A tryptophan in a loop of the target, a DUF2007 domain-containing protein from Sutterellaceae, lies against both CDR1 and CDR2 of the starting nanobody. Nearby, CDR3 reaches along a target strand to a helix that presents both nonpolar and basic side chains. All structures and outcomes here are computer predictions, based on how a model rates the interface, and none is measured.

Target sequence: MFSKKDTTRKLGTWPDPVTADIAAGTLKASGIDCEVRNTLLWSAAGELPPDICAPEIWLTDARDMARARAILKEIAENAEAPAWVCPNCGETIEAQFGQCWKCASVKPAKP

Starting nanobody: QVQLVESGGGLVQPGGSLRLSCAASGFTFRLYNMAWFRQAPGKEREGVSWLSVIFGKITYVDSVKDRFTISRHNANNTVYLQMNMLKPEDTAIYYCAAQFFPFDSFEPGEIDYWGQGTQVTVSS

Computed backbone of the complex, before any changes:
Amino acid sequence: MFSKKDTTRKLGTWPDPVTADIAAGTLKASGIDCEVRNTLLWSAAGELPPDICAPEIWLTDARDMARARAILKEIAENAEAPAWVCPNCGETIEAQFGQCWKCASVKPAKP
Amino acid sequence: QVQLVESGGGLVQPGGSLRLSCAASGFTFRLYNMAWFRQAPGKEREGVSWLSVIFGKITYVDSVKDRFTISRHNANNTVYLQMNMLKPEDTAIYYCAAQFFPFDSFEPGEIDYWGQGTQVTVSS
């Protein structure tokens, strides 16, 4: 374990690794050092336990917290995305998410 | 413009119930964690319940566990707090709060949007 406890800080949790990687890449492009940590590595599972497998982004320097939060919030608030409706629980999910964040159901394949 | 508008507060006897509502507008509601905070006279504002976007995870402070229930209705942009078995210690101004979904801190200084609050008073 090589992290310094007082300098690294968890920024937050994302619904899937693709969304986490995009957000981390955005932060790195803005000069913010960070990494994606997955709480579970899976290779073949079609369904994941909902809240214990979510990837996390961790900042190398906790002083970047406020700037990192502002960058990600502004981008998300300005994005346009057609949504889909979860077939299991009926929640409306943004198109960029492949999985329902309420019940973990996977976005239906479509013709 | 962002608005969080709380309603449903009032005066109740010990053991009574209230349901608080928070109507949200001006932001993409489904992308935000929703929370209830409260502030008793002379005390700091404290978290009561937190409903996370990711997997619908719900958290309660220990003092309200099994008595309060948070829920959200994305179709109506509304979050609720059902408060049962109210005690005089629950007397406070209750605030609705919203925080962008990936951030999972309950610190008041990290909340994106606040409501104006609704008074709940529990006394005989």

Numbering is sequential along each chain rather than by an antibody scheme. Mutations are always in the binder, and each variant is made from and compared with the working design, the best so far.

## Variant 1: I54V

I54V shortens a CDR2 side chain that rests on target T13 and W14. The mutation is predicted to be harmless, and the starting sequence remains the working design. Valine only grazes target T13, W14 and P15, so the extra carbon of isoleucine appears to contribute little at this stage.

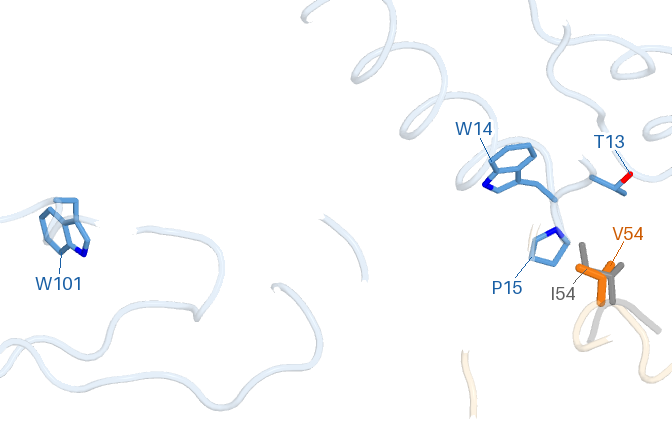
I54V beside target T13, W14, P15 and W101, with the old side chain gray, the new one orange and target residues blue. Each close-up shows one of several predicted models, with close polar atoms joined by dashes; the text counts only contacts that most of the models share.

## Variant 2: F55R+G56D+Q99N+F101W

In CDR2, F55 lies against target P50, D51, A54 and W101, while G56 has no stable partner. In CDR3, Q99 brushes target R69, and F101 sits on target W14, P15 and F97. F55R+G56D+Q99N+F101W is predicted to boost binding and becomes the working design.

R55 hydrogen-bonds to the backbone of target W101, D56 forms a salt bridge with target K102, and N99 hydrogen-bonds to target R69. The binder's new W101 keeps the phenylalanine's partners and also reaches the target's W101. Binder D112 replaces E110 as the salt-bridge partner of target R69. Added polar pairing and a broader aromatic surface plausibly both help, but no mutation can be credited alone.

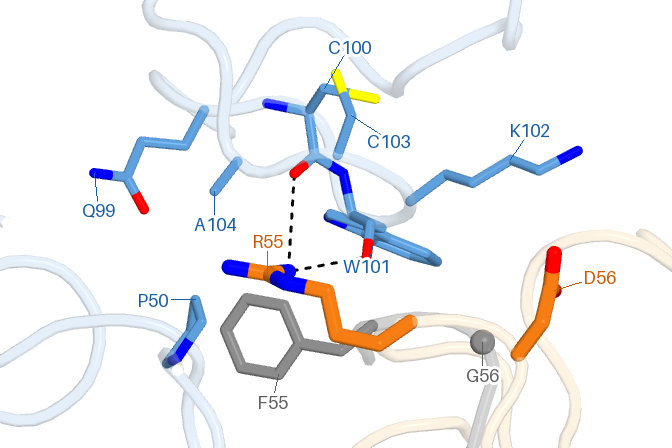
F55R and G56D near target P50, C100, W101, K102 and A104.

## Variant 3: N99S+P102L+F103V+D104Y

N99S+P102L+F103V+D104Y alters the middle of CDR3. N99 hydrogen-bonds to target R69, P102 pairs backbone to backbone with target T13, and F103 covers target L11, R69, L72 and K73. D104 forms a salt bridge with target K10 and a hydrogen bond with T13. The set is expected to reduce affinity sharply and is dropped. No reliable complex emerges, perhaps because the loop loses a rigid proline, an aromatic ring and a complementary charge at once.

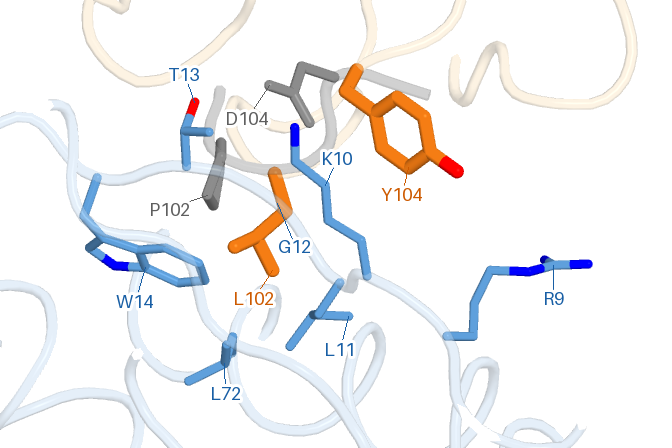
P102L and D104Y with target K10, L11, T13 and W14.

## Variant 4: Y32K+I54F+F100W+F103D

Before Y32K+I54F+F100W+F103D, Y32 hydrogen-bonds to target E77 and I54 skims target W101, while F100 and F103 share the target helix around L72 and K73. A large loss of binding is predicted, so the working design stays. The model cannot place this variant with confidence. Aspartate next to target L11 and L72 is one suspect, since stripping water from a charge is costly, though the bulkier rings could also interfere.

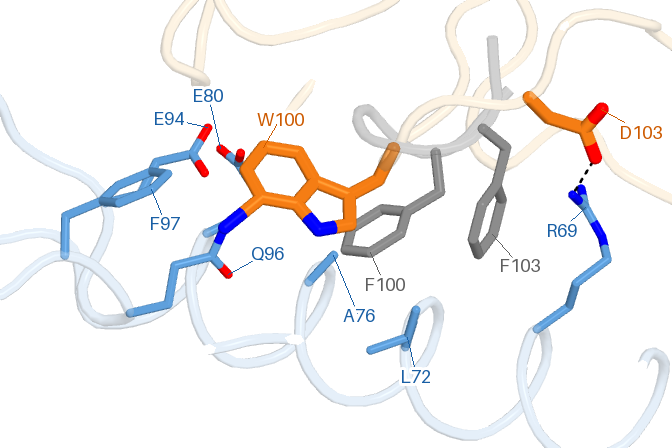
F100W and F103D with target R69, L72, A76 and F97.

## Variant 5: R30K

R30, in CDR1, leans on target T92 and forms a salt bridge with target E94. R30K is expected to leave affinity essentially unchanged and is not adopted. Lysine keeps the charge but holds no lasting contact, which suggests that the arginine's interactions add little.

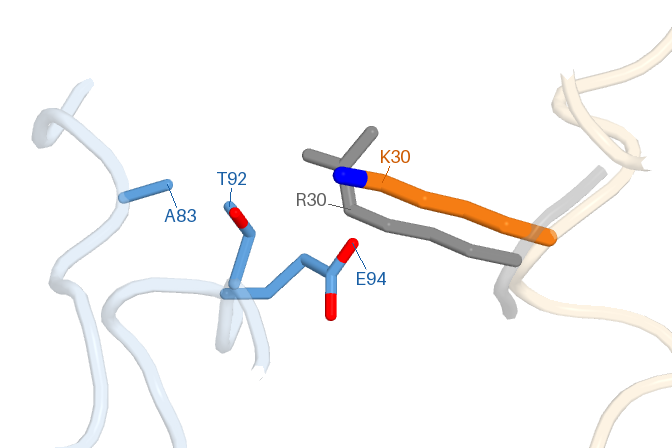
R30K near target A83, T92 and E94.

## Variant 6: L31N

L31N places an amide where a CDR1 leucine touches target E94 and W101. It is predicted to be helpful and joins the working design. Asparagine stays against the tryptophan and hydrogen-bonds to the glutamate, which a leucine side chain cannot do. That better match is the likely source of the gain, although binder I54 and R55 also pick up contacts with target P15, and binder E110 with target M65.

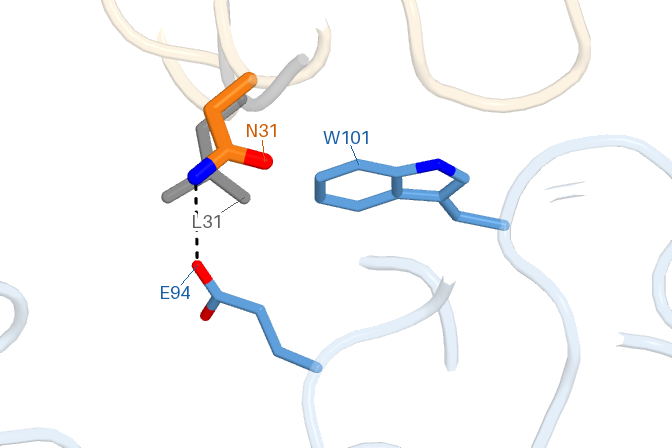
L31N with target E94 and W101.

## Variant 7: N31L+R55F+N99R+W101M

N31L+R55F+N99R+W101M restores two starting residues and introduces two new ones. N31 contacts target E94 and W101, R55 bonds to the target backbone at P15, C100 and W101, and N99 bonds to target R69. Binder W101 nestles among target W14, P15, F97 and W101. The combination is predicted to diminish binding greatly and is discarded.

The nanobody shifts, carrying L31 to target A76 and E80, and F55 to target W42, P50, D51 and A54. M101 finds no steady partner, and R99 sits near the like charge of target R69. Repulsion and lost aromatic packing may compound the removal of hydrogen bonds.

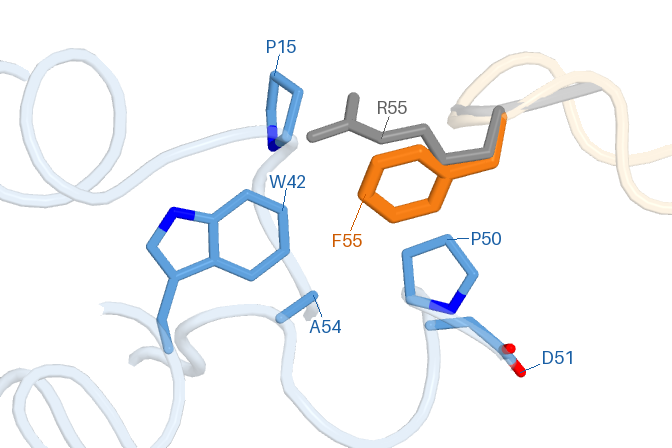
R55F with target P15, W42, P50, D51 and A54, the old binder superimposed on the variant's pose.

## Variant 8: I54F+P102W+D104S+D112Y

I54 rests on target T13, P15 and W101, and P102 on target W14. D104 pairs with target K10, and D112 with target R69 and K73. For I54F+P102W+D104S+D112Y, affinity is expected to fall steeply, and nothing is kept. With no dependable pose, the cause is uncertain, but the variant removes two acids that face basic residues and adds considerable bulk.

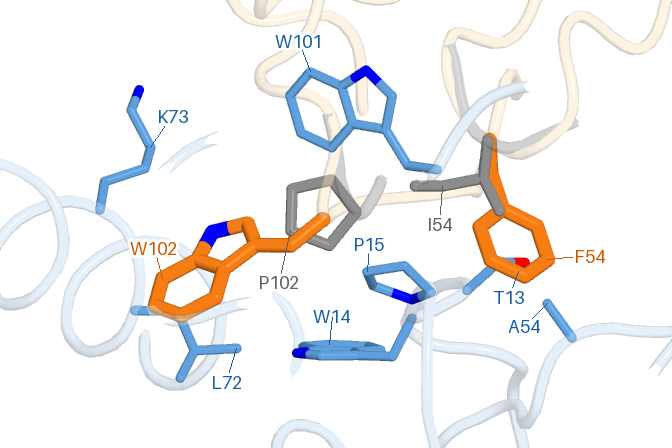
P102W and I54F, overlaid on the working design's pose, with target T13, W14, P15 and W101.

## Variant 9: S105T

S105T adds a methyl group to a CDR3 serine that only just reaches target K10. The predicted effect is neutral, and serine is retained. Threonine does settle against the lysine, but so small a contact apparently makes no difference.

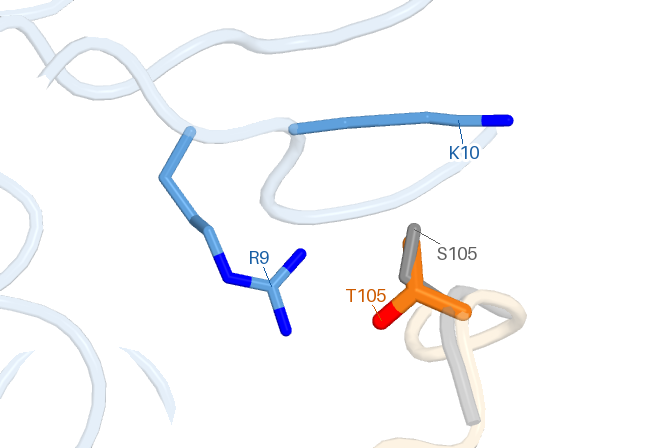
S105T beside target R9 and K10.

## Variant 10: R30S+W101Y+D104E+G109D

R30 touches target T92, binder W101 sits in the target's aromatic cluster, D104 engages target K10 and T13, and G109 has no regular contact. Although partly conservative, R30S+W101Y+D104E+G109D is predicted to be very harmful and is set aside.

E104 preserves both interactions of the aspartate, while S30 and D109 lack stable partners. Y101 keeps only target P15, and binder N31 and V53 lose their hold on target W101. Weakened packing around the aromatic cluster is a reasonable explanation, though the tyrosine is not tested alone.

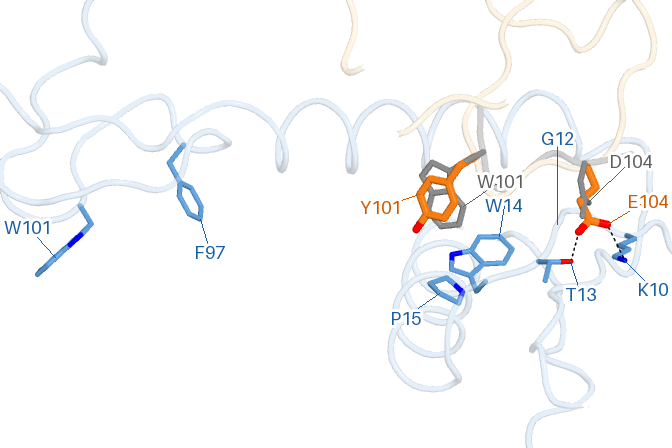
W101Y and D104E with target K10, T13, W14, P15, F97 and W101.

## Variant 11: V53W+D104N+S105W+E110K

V53W+D104N+S105W+E110K replaces a valine on target W101, a serine at the edge of target K10, and two acids: D104, paired with target K10, and E110, paired with target R9. The variant is expected to reduce affinity severely and is not pursued. Its position on the target is unresolved. Neutralizing one acid and reversing another probably suits this basic strand poorly, and the tryptophans may add crowding.

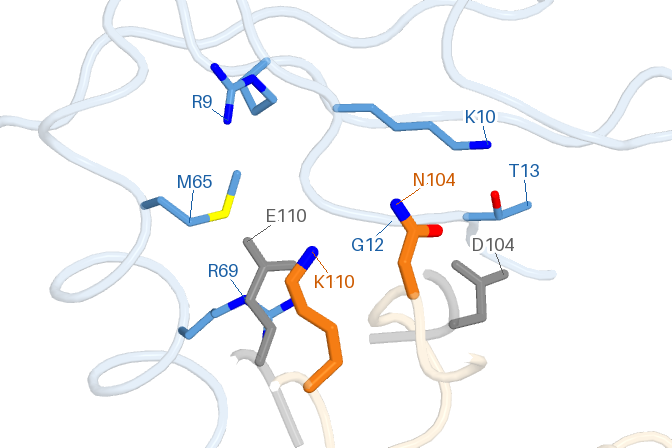
E110K and D104N with target R9, K10, T13, M65 and R69.

## Variant 12: F100D+P102H+F103L+E110V

F100 lies on target K73 and A76, P102 on target W14, F103 between target L11 and the helix, and E110 against target R9, M65 and R69. F100D+P102H+F103L+E110V is predicted to diminish binding markedly, leaving the working design in place. No convincing pose is found. Losing both rings from the helix could be responsible, as could losing the proline or the salt bridge.

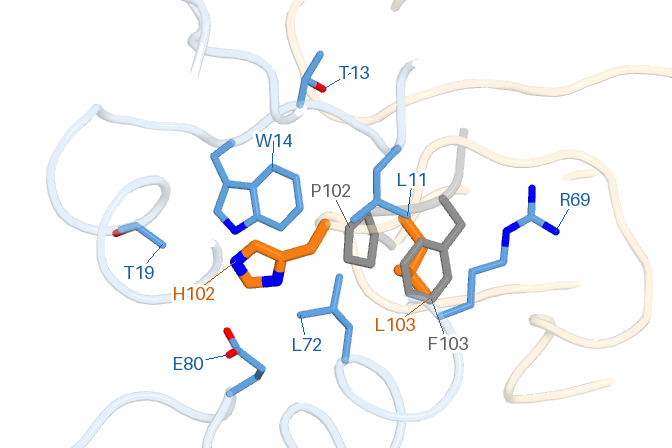
P102H and F103L with target L11, T13, W14, R69 and L72.

## Variant 13: R55Y+D56E+F103I+S105I

R55Y+D56E+F103I+S105I changes the CDR2 pair that grips the target loop from C100 to A104, along with F103 on target L11 and the helix, and S105 near target K10. The prediction is that these mutations are strongly harmful together, and none is carried forward.

Y55 keeps a hydrogen bond to the backbone of target P15 but turns toward target P50 and D51, and E56 no longer pairs with target K102. I103 holds target L11 and R69 but misses L72 and K73, while I105 gains target L11. Binder N31 also loses its contacts. The interface seems to loosen at both the loop and the helix.

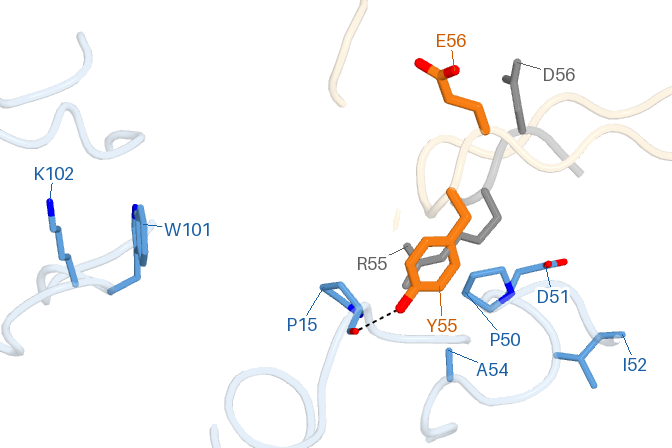
R55Y and D56E with target P15, P50, D51, W101 and K102.

## Variant 14: P108E

P108E puts an acid at a CDR3 position with no persistent target contact. It is predicted to be harmless but offers no advantage, so proline stays. The glutamate also finds no partner, suggesting that an added negative charge needs a basic residue within reach to help.

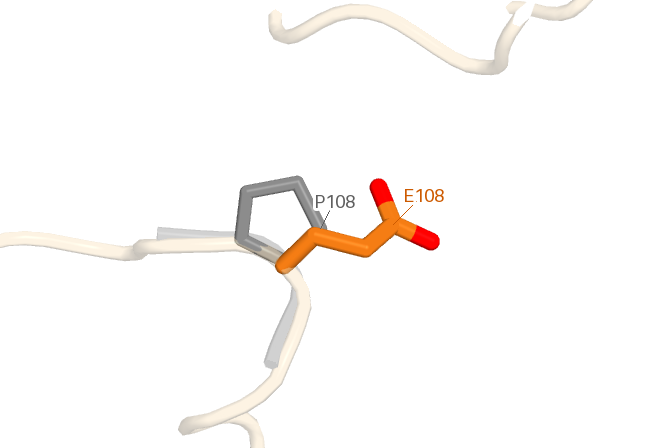
P108E, with no target residue close enough to be drawn.

## Variant 15: N31D+I54L+F100L+I111G

N31 hydrogen-bonds to target E94, I54 meets target T13, P15 and W101, F100 covers target K73 and A76, and I111 grazes target R69. N31D+I54L+F100L+I111G is expected to reduce affinity substantially and is rejected. The model settles on no trustworthy arrangement. Aspartate could repel target E94, and glycine could make CDR3 more flexible, but these effects cannot be separated.

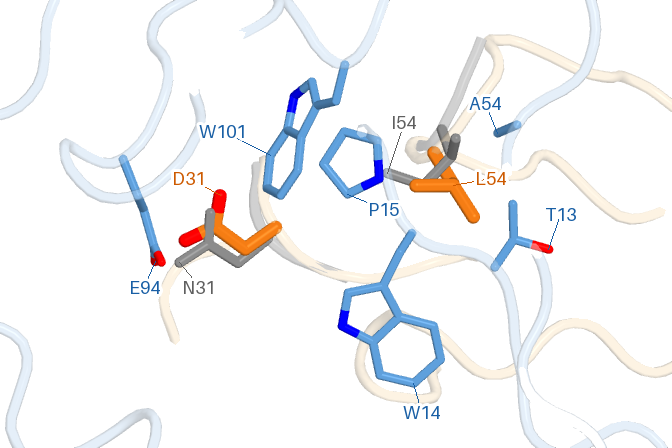
I54L and N31D, overlaid on the working design's pose, with target T13, P15, E94 and W101.

## Variant 16: I54Q

I54Q introduces a polar side chain where isoleucine contacts target T13, P15 and W101. It is predicted to be harmful, and isoleucine stays. Glutamine hydrogen-bonds to the backbone of target T13 but gives up the packing, and binder N31 loses target E94 and W101. Since valine is tolerated in the starting design, compact nonpolar contact probably matters more here than a hydrogen bond.

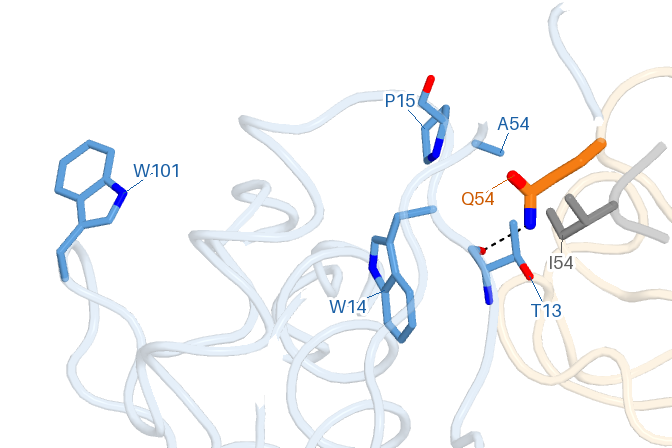
I54Q with target T13, W14, P15 and W101.

## The resulting design

The best design is variant 6, which carries L31N+F55R+G56D+Q99N+F101W. It is predicted to bind far better than the starting nanobody, with moderate confidence in the modelled interface.

Final sequence: QVQLVESGGGLVQPGGSLRLSCAASGFTFRNYNMAWFRQAPGKEREGVSWLSVIRDKITYVDSVKDRFTISRHNANNTVYLQMNMLKPEDTAIYYCAANFWPFDSFEPGEIDYWGQGTQVTVSS

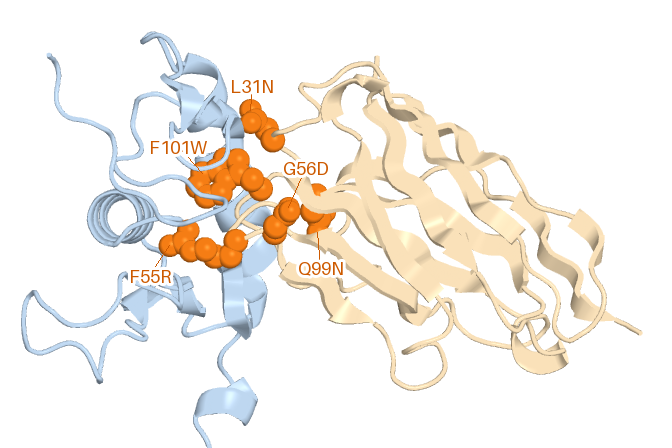
The whole final complex, with the target pale blue, the binder pale orange and side chains that differ from the start as orange spheres.

## What the predictions favor

Around target W101, the predictions favor a neutral hydrogen-bonding residue at binder position 31, facing target E94, and a compact nonpolar one at 54. Single mutations support both preferences. Supported only as a group are arginine at 55 for the target backbone, aspartate at 56 for target K102, asparagine at 99 for target R69, and tryptophan at 101 for the aromatic cluster.

Elsewhere in CDR3, they favor keeping phenylalanines at 100 and 103 against the helix, proline at 102 beside target T13, and acids at 104, 110 and 112 opposite target K10, R9, R69 and K73. These positions change only in combinations, so their individual importance is inferred. Binder positions 30, 105 and 108 tolerate the single mutations tried without predicted benefit. The changes to avoid are glutamine at 54 and, more tentatively, like charges facing target R9, R69 or E94, smaller side chains at the aromatic positions, and several simultaneous replacements within binder residues 100 to 104.